Side-chain swaps in a nanobody against a DUF5318 protein

The target is a DUF5318 domain-containing protein from Actinomycetota: MKLGLNAAIIGTSAGVDYRLAREATLQAWRGGELSREQVCDAQRELQRNAEFCGSETSRPCPVCERVDLVEVTYVFGPWLPKHGRCVTTAKEMARLAERKSASQGYVVEVCNECGWNHLTRSRAIGG

The starting nanobody, numbered sequentially along its chain, is: QVQLVESGGGLVQAGGSLRLSCAASGRTFEIKAMGWFRQAPGKERESVAAINLLIGLPHYADSVKGRFTISRDNSKNTVYLQMNSLKPEDTAVYYCAASDSYNINIVGGYVYWGQGTQVTVSS

Backbone model:
Amino acid sequence: MKLGLNAAIIGTSAGVDYRLAREATLQAWRGGELSREQVCDAQRELQRNAEFCGSETSRPCPVCERVDLVEVTYVFGPWLPKHGRCVTTAKEMARLAERKSASQGYVVEVCNECGWNHLTRSRAIGG
Amino acid sequence: QVQLVESGGGLVQAGGSLRLSCAASGRTFEIKAMGWFRQAPGKERESVAAINLLIGLPHYADSVKGRFTISRDNSKNTVYLQMNSLKPEDTAVYYCAASDSYNINIVGGYVYWGQGTQVTVSS
Repeated sequence: MKLGLNAAIIGTSAGVDYRLAREATLQAWRGGELSREQVCDAQRELQRNAEFCGSETSRPCPVCERVDLVEVTYVFGPWLPKHGRCVTTAKEMARLAERKSASQGYVVEVCNECGWNHLTRSRAIGG
Repeated sequence: QVQLVESGGGLVQAGGSLRLSCAASGRTFEIKAMGWFRQAPGKERESVAAINLLIGLPHYADSVKGRFTISRDNSKNTVYLQMNSLKPEDTAVYYCAASDSYNINIVGGYVYWGQGTQVTVSS
């Protein structure tokens, strides 16, 4: 049965800092409410993009402590492909910022060793 | 090819809490986002919350912000909806849905649907 449901635009977060949510997740793991598998659950596509498109940081992985985290930036919007866009250059970011339609940029930290991953921040781009 | 199974529905008093679960099986590599929709009797189905499975990005309907939390467990292909401070107007059949797009704002992108689970909030 095909539902004629309008999958309406769900409200978006703009300019969000995810540090409190990140720490709550880590405390849940340290306290045993979440397993290592649950917090080190980076999907294969995210890990690949972190390897090829990631920006290095000096922050060690909070779970495995074996390597430093990388950050990837994703942009989603109705005019962008359904898989989103991993932004790798300042020129590409500047082009997105010039658009009349606003989009959202999301920075995700990833551990390429153990698969820890979490949103860090978001911000509006363009508009 | 993808099956979605909801659980956790039931009867609860206003102000109470419930936790819904939706487990995906089958060709789960095709799923890029999952979400919860609800339909009360005589009303159109409406979106409640959704999560982008790649980066864990959640979205919420205004009517549930601050009360409901969506989360994921990629290791189990499962999403959860924690519903707190429930109100009688939250009474509905809640459906899990899955999309092949990371952009959860795309109308019609939800191609797989569960059978639904009843949530009843009494005053």

All structures and binding outcomes here are predictions from modelled complexes, not measurements.

In the starting nanobody's CDR3, Y102 hydrogen-bonds to target E45 and rests against F76 and H83, while N103 bonds to the backbone of target G77 and K82. Does Y102R with N103K strengthen predicted binding? No, it weakens greatly, and no reliable pose emerges. Two positive charges beside target K82 may be unwelcome, as may losing the aromatic ring.

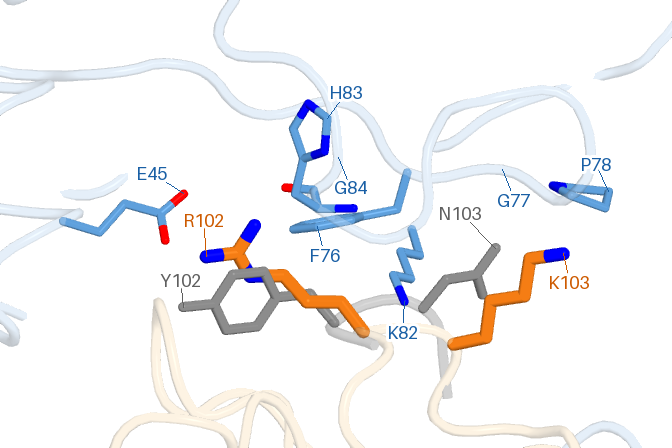
Y102R and N103K overlaid on the earlier pose near target E45, F76 and K82, with old side chains gray, new ones orange and target residues blue. Here and below, any dashes link polar atoms that lie close in one sampled model; some don't hold up in repeat predictions, and the text doesn't count them.

Binder S101 touches target K82 and hydrogen-bonds to its backbone, and Y102 bonds to target E45. Does S101T with Y102F hurt predicted binding? Yes, it suffers badly, and the model finds no convincing placement. Phenylalanine lacks the hydroxyl for E45, and branched threonine may crowd the loop, but either swap could be responsible.

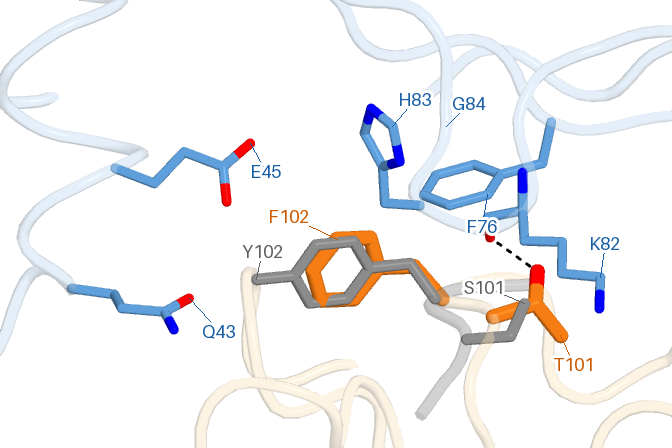
S101T and Y102F with target E45, F76, K82 and H83.

Binder S101 and N103 both bond to the target backbone, at K82 and, for N103, also G77. Can the S101N, N103D candidate out-bind its parent, still the starting design? Yes, it is predicted to, and it becomes the parent. In a shifted pose, N101 lies against K82 and D103 only grazes F76, G77 and K82. Those hydrogen bonds are gone, so the contacts do not explain the gain, though an acid near K82 may help.

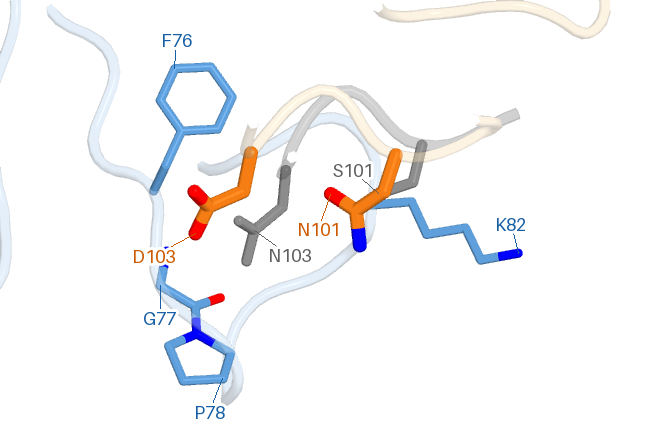
S101N and N103D with target F76, G77, P78 and K82.

Binder N52 in CDR2 brushes target F76, and D103 sits lightly against F76, G77 and K82. What happens to binding with N52Y and D103K? It likely drops sharply, with no dependable pose. Lysine at 103 could repel target K82, and tyrosine may be too bulky at 52.

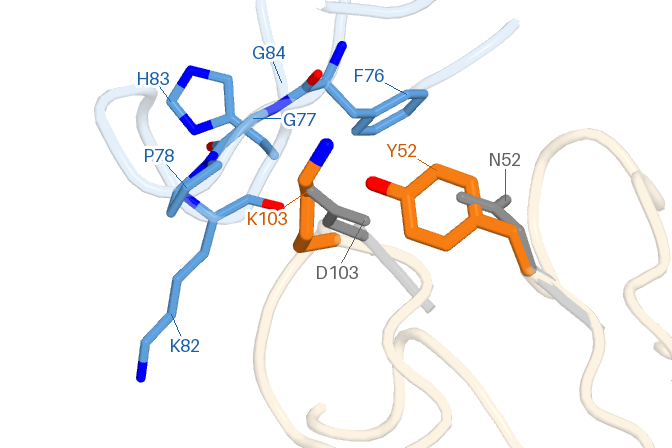
N52Y and D103K overlaid on the earlier pose near target F76, G77 and K82.

Binder V111 in CDR3 makes no lasting contact with the target. Does the V111I candidate bind more tightly than the parent? Yes, more tightly in the prediction, and the swap is kept. The pose moves, but I111 also stays off the target. Any benefit is presumably indirect, perhaps through packing that supports the loop.

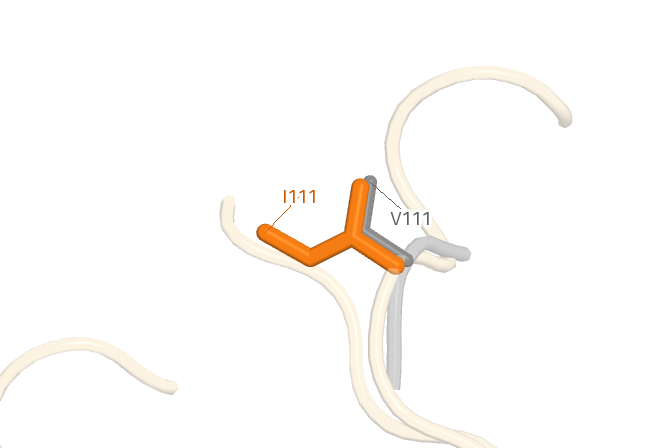
V111I, with no target residue near enough to draw.

Binder L53 in CDR2 only skims target Q43. Is L53Y a stronger binder, a weaker one or unchanged? It is predicted to be much weaker. Y53 still just skims Q43, but the pose shifts. Binder R72 loses its salt bridge to target D41 and its hydrogen bond to N117, and binder D100 loses its salt bridge to target K82. The larger ring seems to displace the nanobody without gaining any grip.

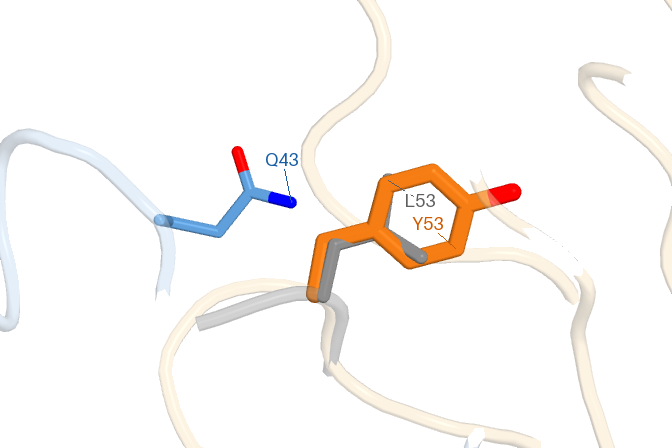
L53Y with target Q43.

Binder N52 grazes target F76, while Y102 bonds to E45 and lies against F76 and H83. Do N52S and Y102F bring stronger predicted binding? No, it weakens. S52 leaves the target, and F102 keeps the ring contacts and a backbone bond to K82 but loses the bond to E45. As the pose shifts, binder K32 forms a salt bridge with E45 and binder D73 loses a hydrogen bond to target Q38. The hydroxyl may matter, though N52S clouds the comparison.

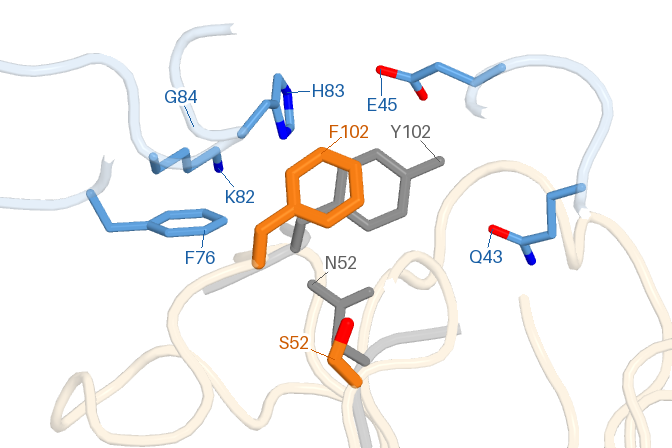
N52S and Y102F with target E45, F76, K82 and H83.

Binder L54 nestles against target E45, L46 and Y74, and N101 against K82. Does L54R with N101W harm predicted binding? Yes, severely, and no trustworthy pose appears. Arginine probably suits the largely nonpolar L46 and Y74 surface poorly despite nearby E45, and tryptophan may overfill position 101.

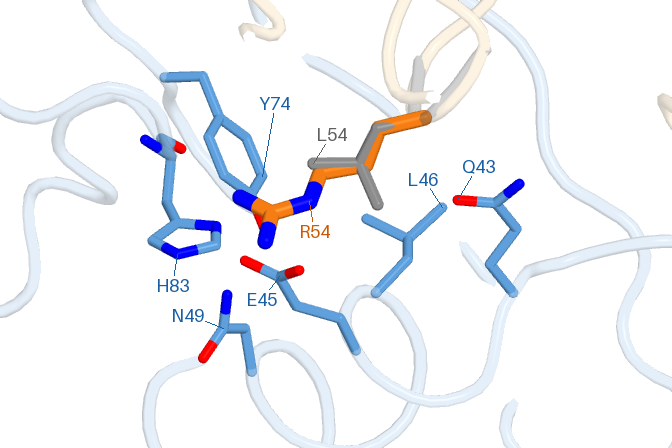
L54R overlaid on the earlier pose near target E45, L46 and Y74.

Binder P58 in CDR2 makes only glancing contact with target L119. Can P58T out-bind the parent? Yes, according to the model, and it is carried forward. T58 has no consistent target contact, but in the shifted pose binder K32 meets target K82 and H83, and the backbone of binder L53 hydrogen-bonds to target Q43. Removing proline's constraint may let the loop settle better.

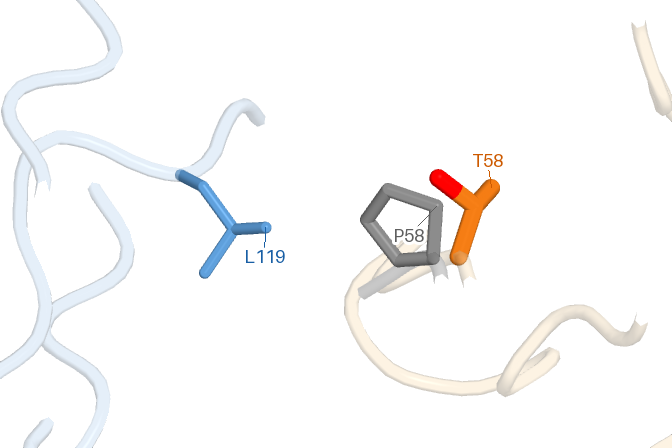
P58T with target L119.

Binder Y102 now touches target E45, F76 and H83, with hydrogen bonds to E45 and the K82 backbone. What happens to binding with Y102R alone? It likely falls steeply. The pose changes, and R102 lands elsewhere, forming a salt bridge with target D41 and bonding to the backbone of Q38, V39 and N117. The recently gained contacts of binder K32 and L53 vanish. This suggests that the tyrosine anchors the pose in a way that new polar bonds cannot replace.

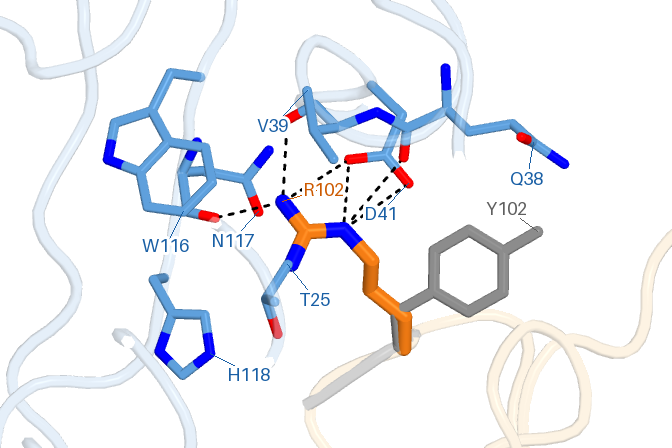
Y102R, with the old binder overlaid on the new pose, near target Q38, V39, D41 and N117.

Binder L54 contacts target E45, L46 and Y74, and I55 covers Y74, F76, Y106 and V108. Does the L54I, I55V candidate bind more tightly than the parent? No, it is predicted to bind far less tightly and has no credible pose. Both swaps stay hydrophobic, but one moves a branch and the other removes a carbon, so this patch probably demands a precise shape.

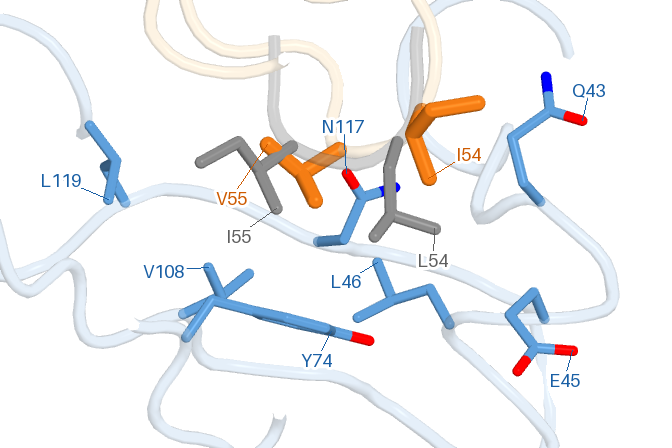
L54I and I55V with target E45, L46, Y74 and V108.

Binder N101 leans on target K82, while D103 now touches F76 and hydrogen-bonds to the G77 backbone. Does N101D with D103L make a stronger, weaker or unchanged binder? A much weaker one is predicted. D101 still meets K82 and L103 still meets F76, but the G77 bond disappears. Binder K32 loses its packing against target K82 and H83, and binder D100 its packing against K82. Moving the acid along the loop apparently cannot substitute for having it at 103.

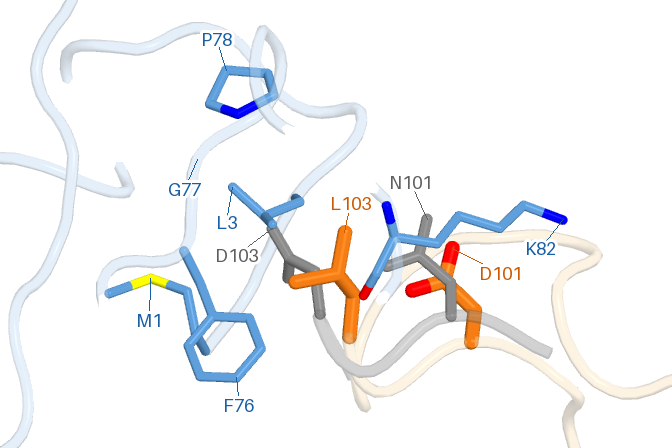
N101D and D103L with target F76, G77, P78 and K82.

Binder D100 forms a salt bridge with target K82, and D103 contacts F76 and G77. Does D100N with D103Q strengthen predicted binding? No, it weakens markedly, and the model settles on no clear pose. Both amides remain polar, so the missing negative charge near K82 is a plausible cause, though the two swaps cannot be separated.

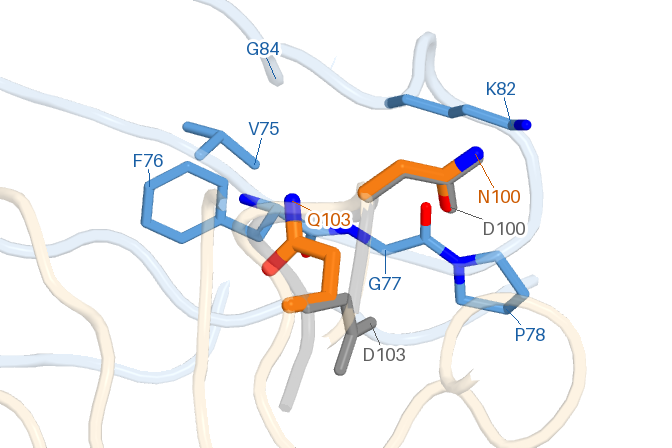
D100N and D103Q overlaid on the earlier pose near target F76, G77 and K82.

Binder L57 rests on target Y106 and L119, while Y110 in CDR3 has no regular target contact. Does L57A with Y110F hurt predicted binding? No, it helps, and this candidate becomes the parent. A57 retains only Y106, and F110 stays clear of the target. Binder R72 loses its salt bridge to target D41, and binder N74 its bond to the D41 backbone. These losses leave the gain unexplained, and neither swap can be credited alone.

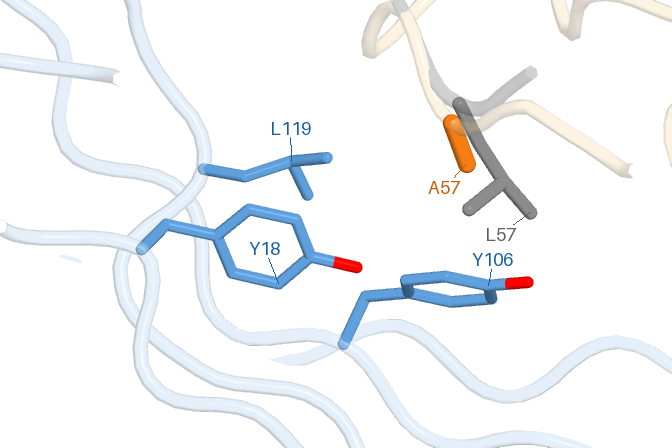
L57A with target Y18, Y106 and L119.

Binder D100 pairs with target K82, and D103 lies against F76 and G77. Can D100L with D103F out-bind the parent? No, it is predicted to fall far short, with no reliable pose. Nonpolar side chains remove the salt bridge and add bulk, which probably suits a lysine and exposed backbone poorly.

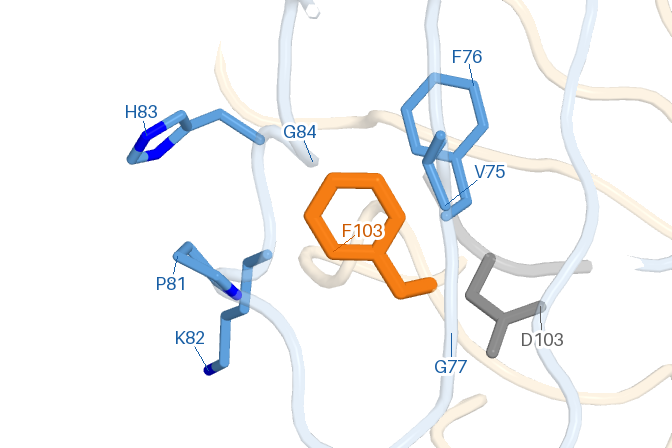
D103F with target F76, G77 and K82.

Binder N101 touches target K82, and binder I106 touches P78. What happens to binding with N101Q and I106W? It likely goes down a long way. Both new residues keep those partners, while binder K32 loses contact with target H83. Extra bulk may strain the loop, but so small a contact change hardly explains the drop.

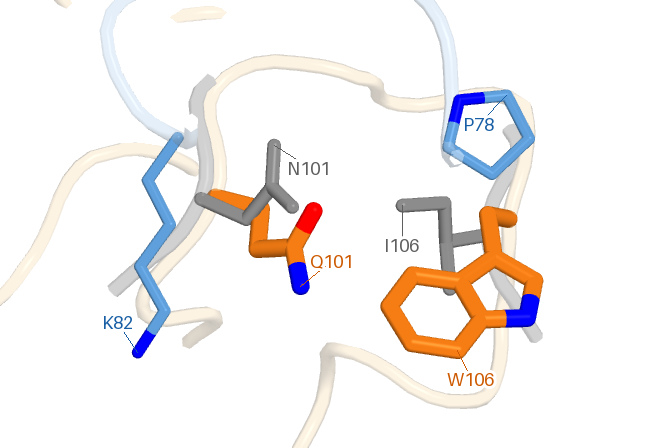
N101Q and I106W with target P78 and K82.

The best design carries L57A, P58T, S101N, N103D, Y110F and V111I. It is predicted to bind far better than the start, with a confidently modelled interface: QVQLVESGGGLVQAGGSLRLSCAASGRTFEIKAMGWFRQAPGKERESVAAINLLIGATHYADSVKGRFTISRDNSKNTVYLQMNSLKPEDTAVYYCAASDNYDINIVGGFIYWGQGTQVTVSS

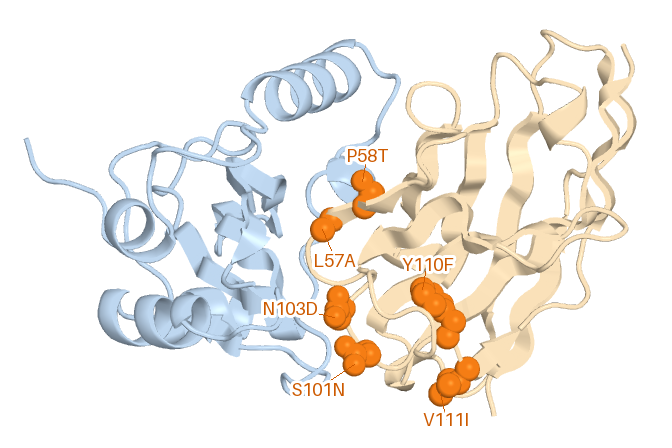
The final complex, with the target pale blue, the binder pale orange and side chains that differ from the start as orange spheres.

For this target, the predictions favor two main contact regions. In CDR2, binder L54 and I55 supply closely fitted aliphatic side chains for target L46, Y74, F76, Y106, V108 and L119, and alanine suffices at neighboring 57. In CDR3, binder Y102 offers a ring to target F76 and H83 and a hydroxyl to E45. Around it, the favored pattern is aspartate at 100 for target K82, asparagine at 101 and aspartate at 103. Binder K32, N74 and I106 add contacts with target H83, Q43 and P78, respectively.

The predictions disfavor arginine at binder 102 and tyrosine at 53. Evidence from paired swaps also argues against stripping the CDR3 acids, putting lysine at 103, enlarging 101 or 106, and reshaping 54 and 55. Threonine at 58 and isoleucine at 111 each improve predicted binding without steady target contact, so positions that support the loops deserve attention too.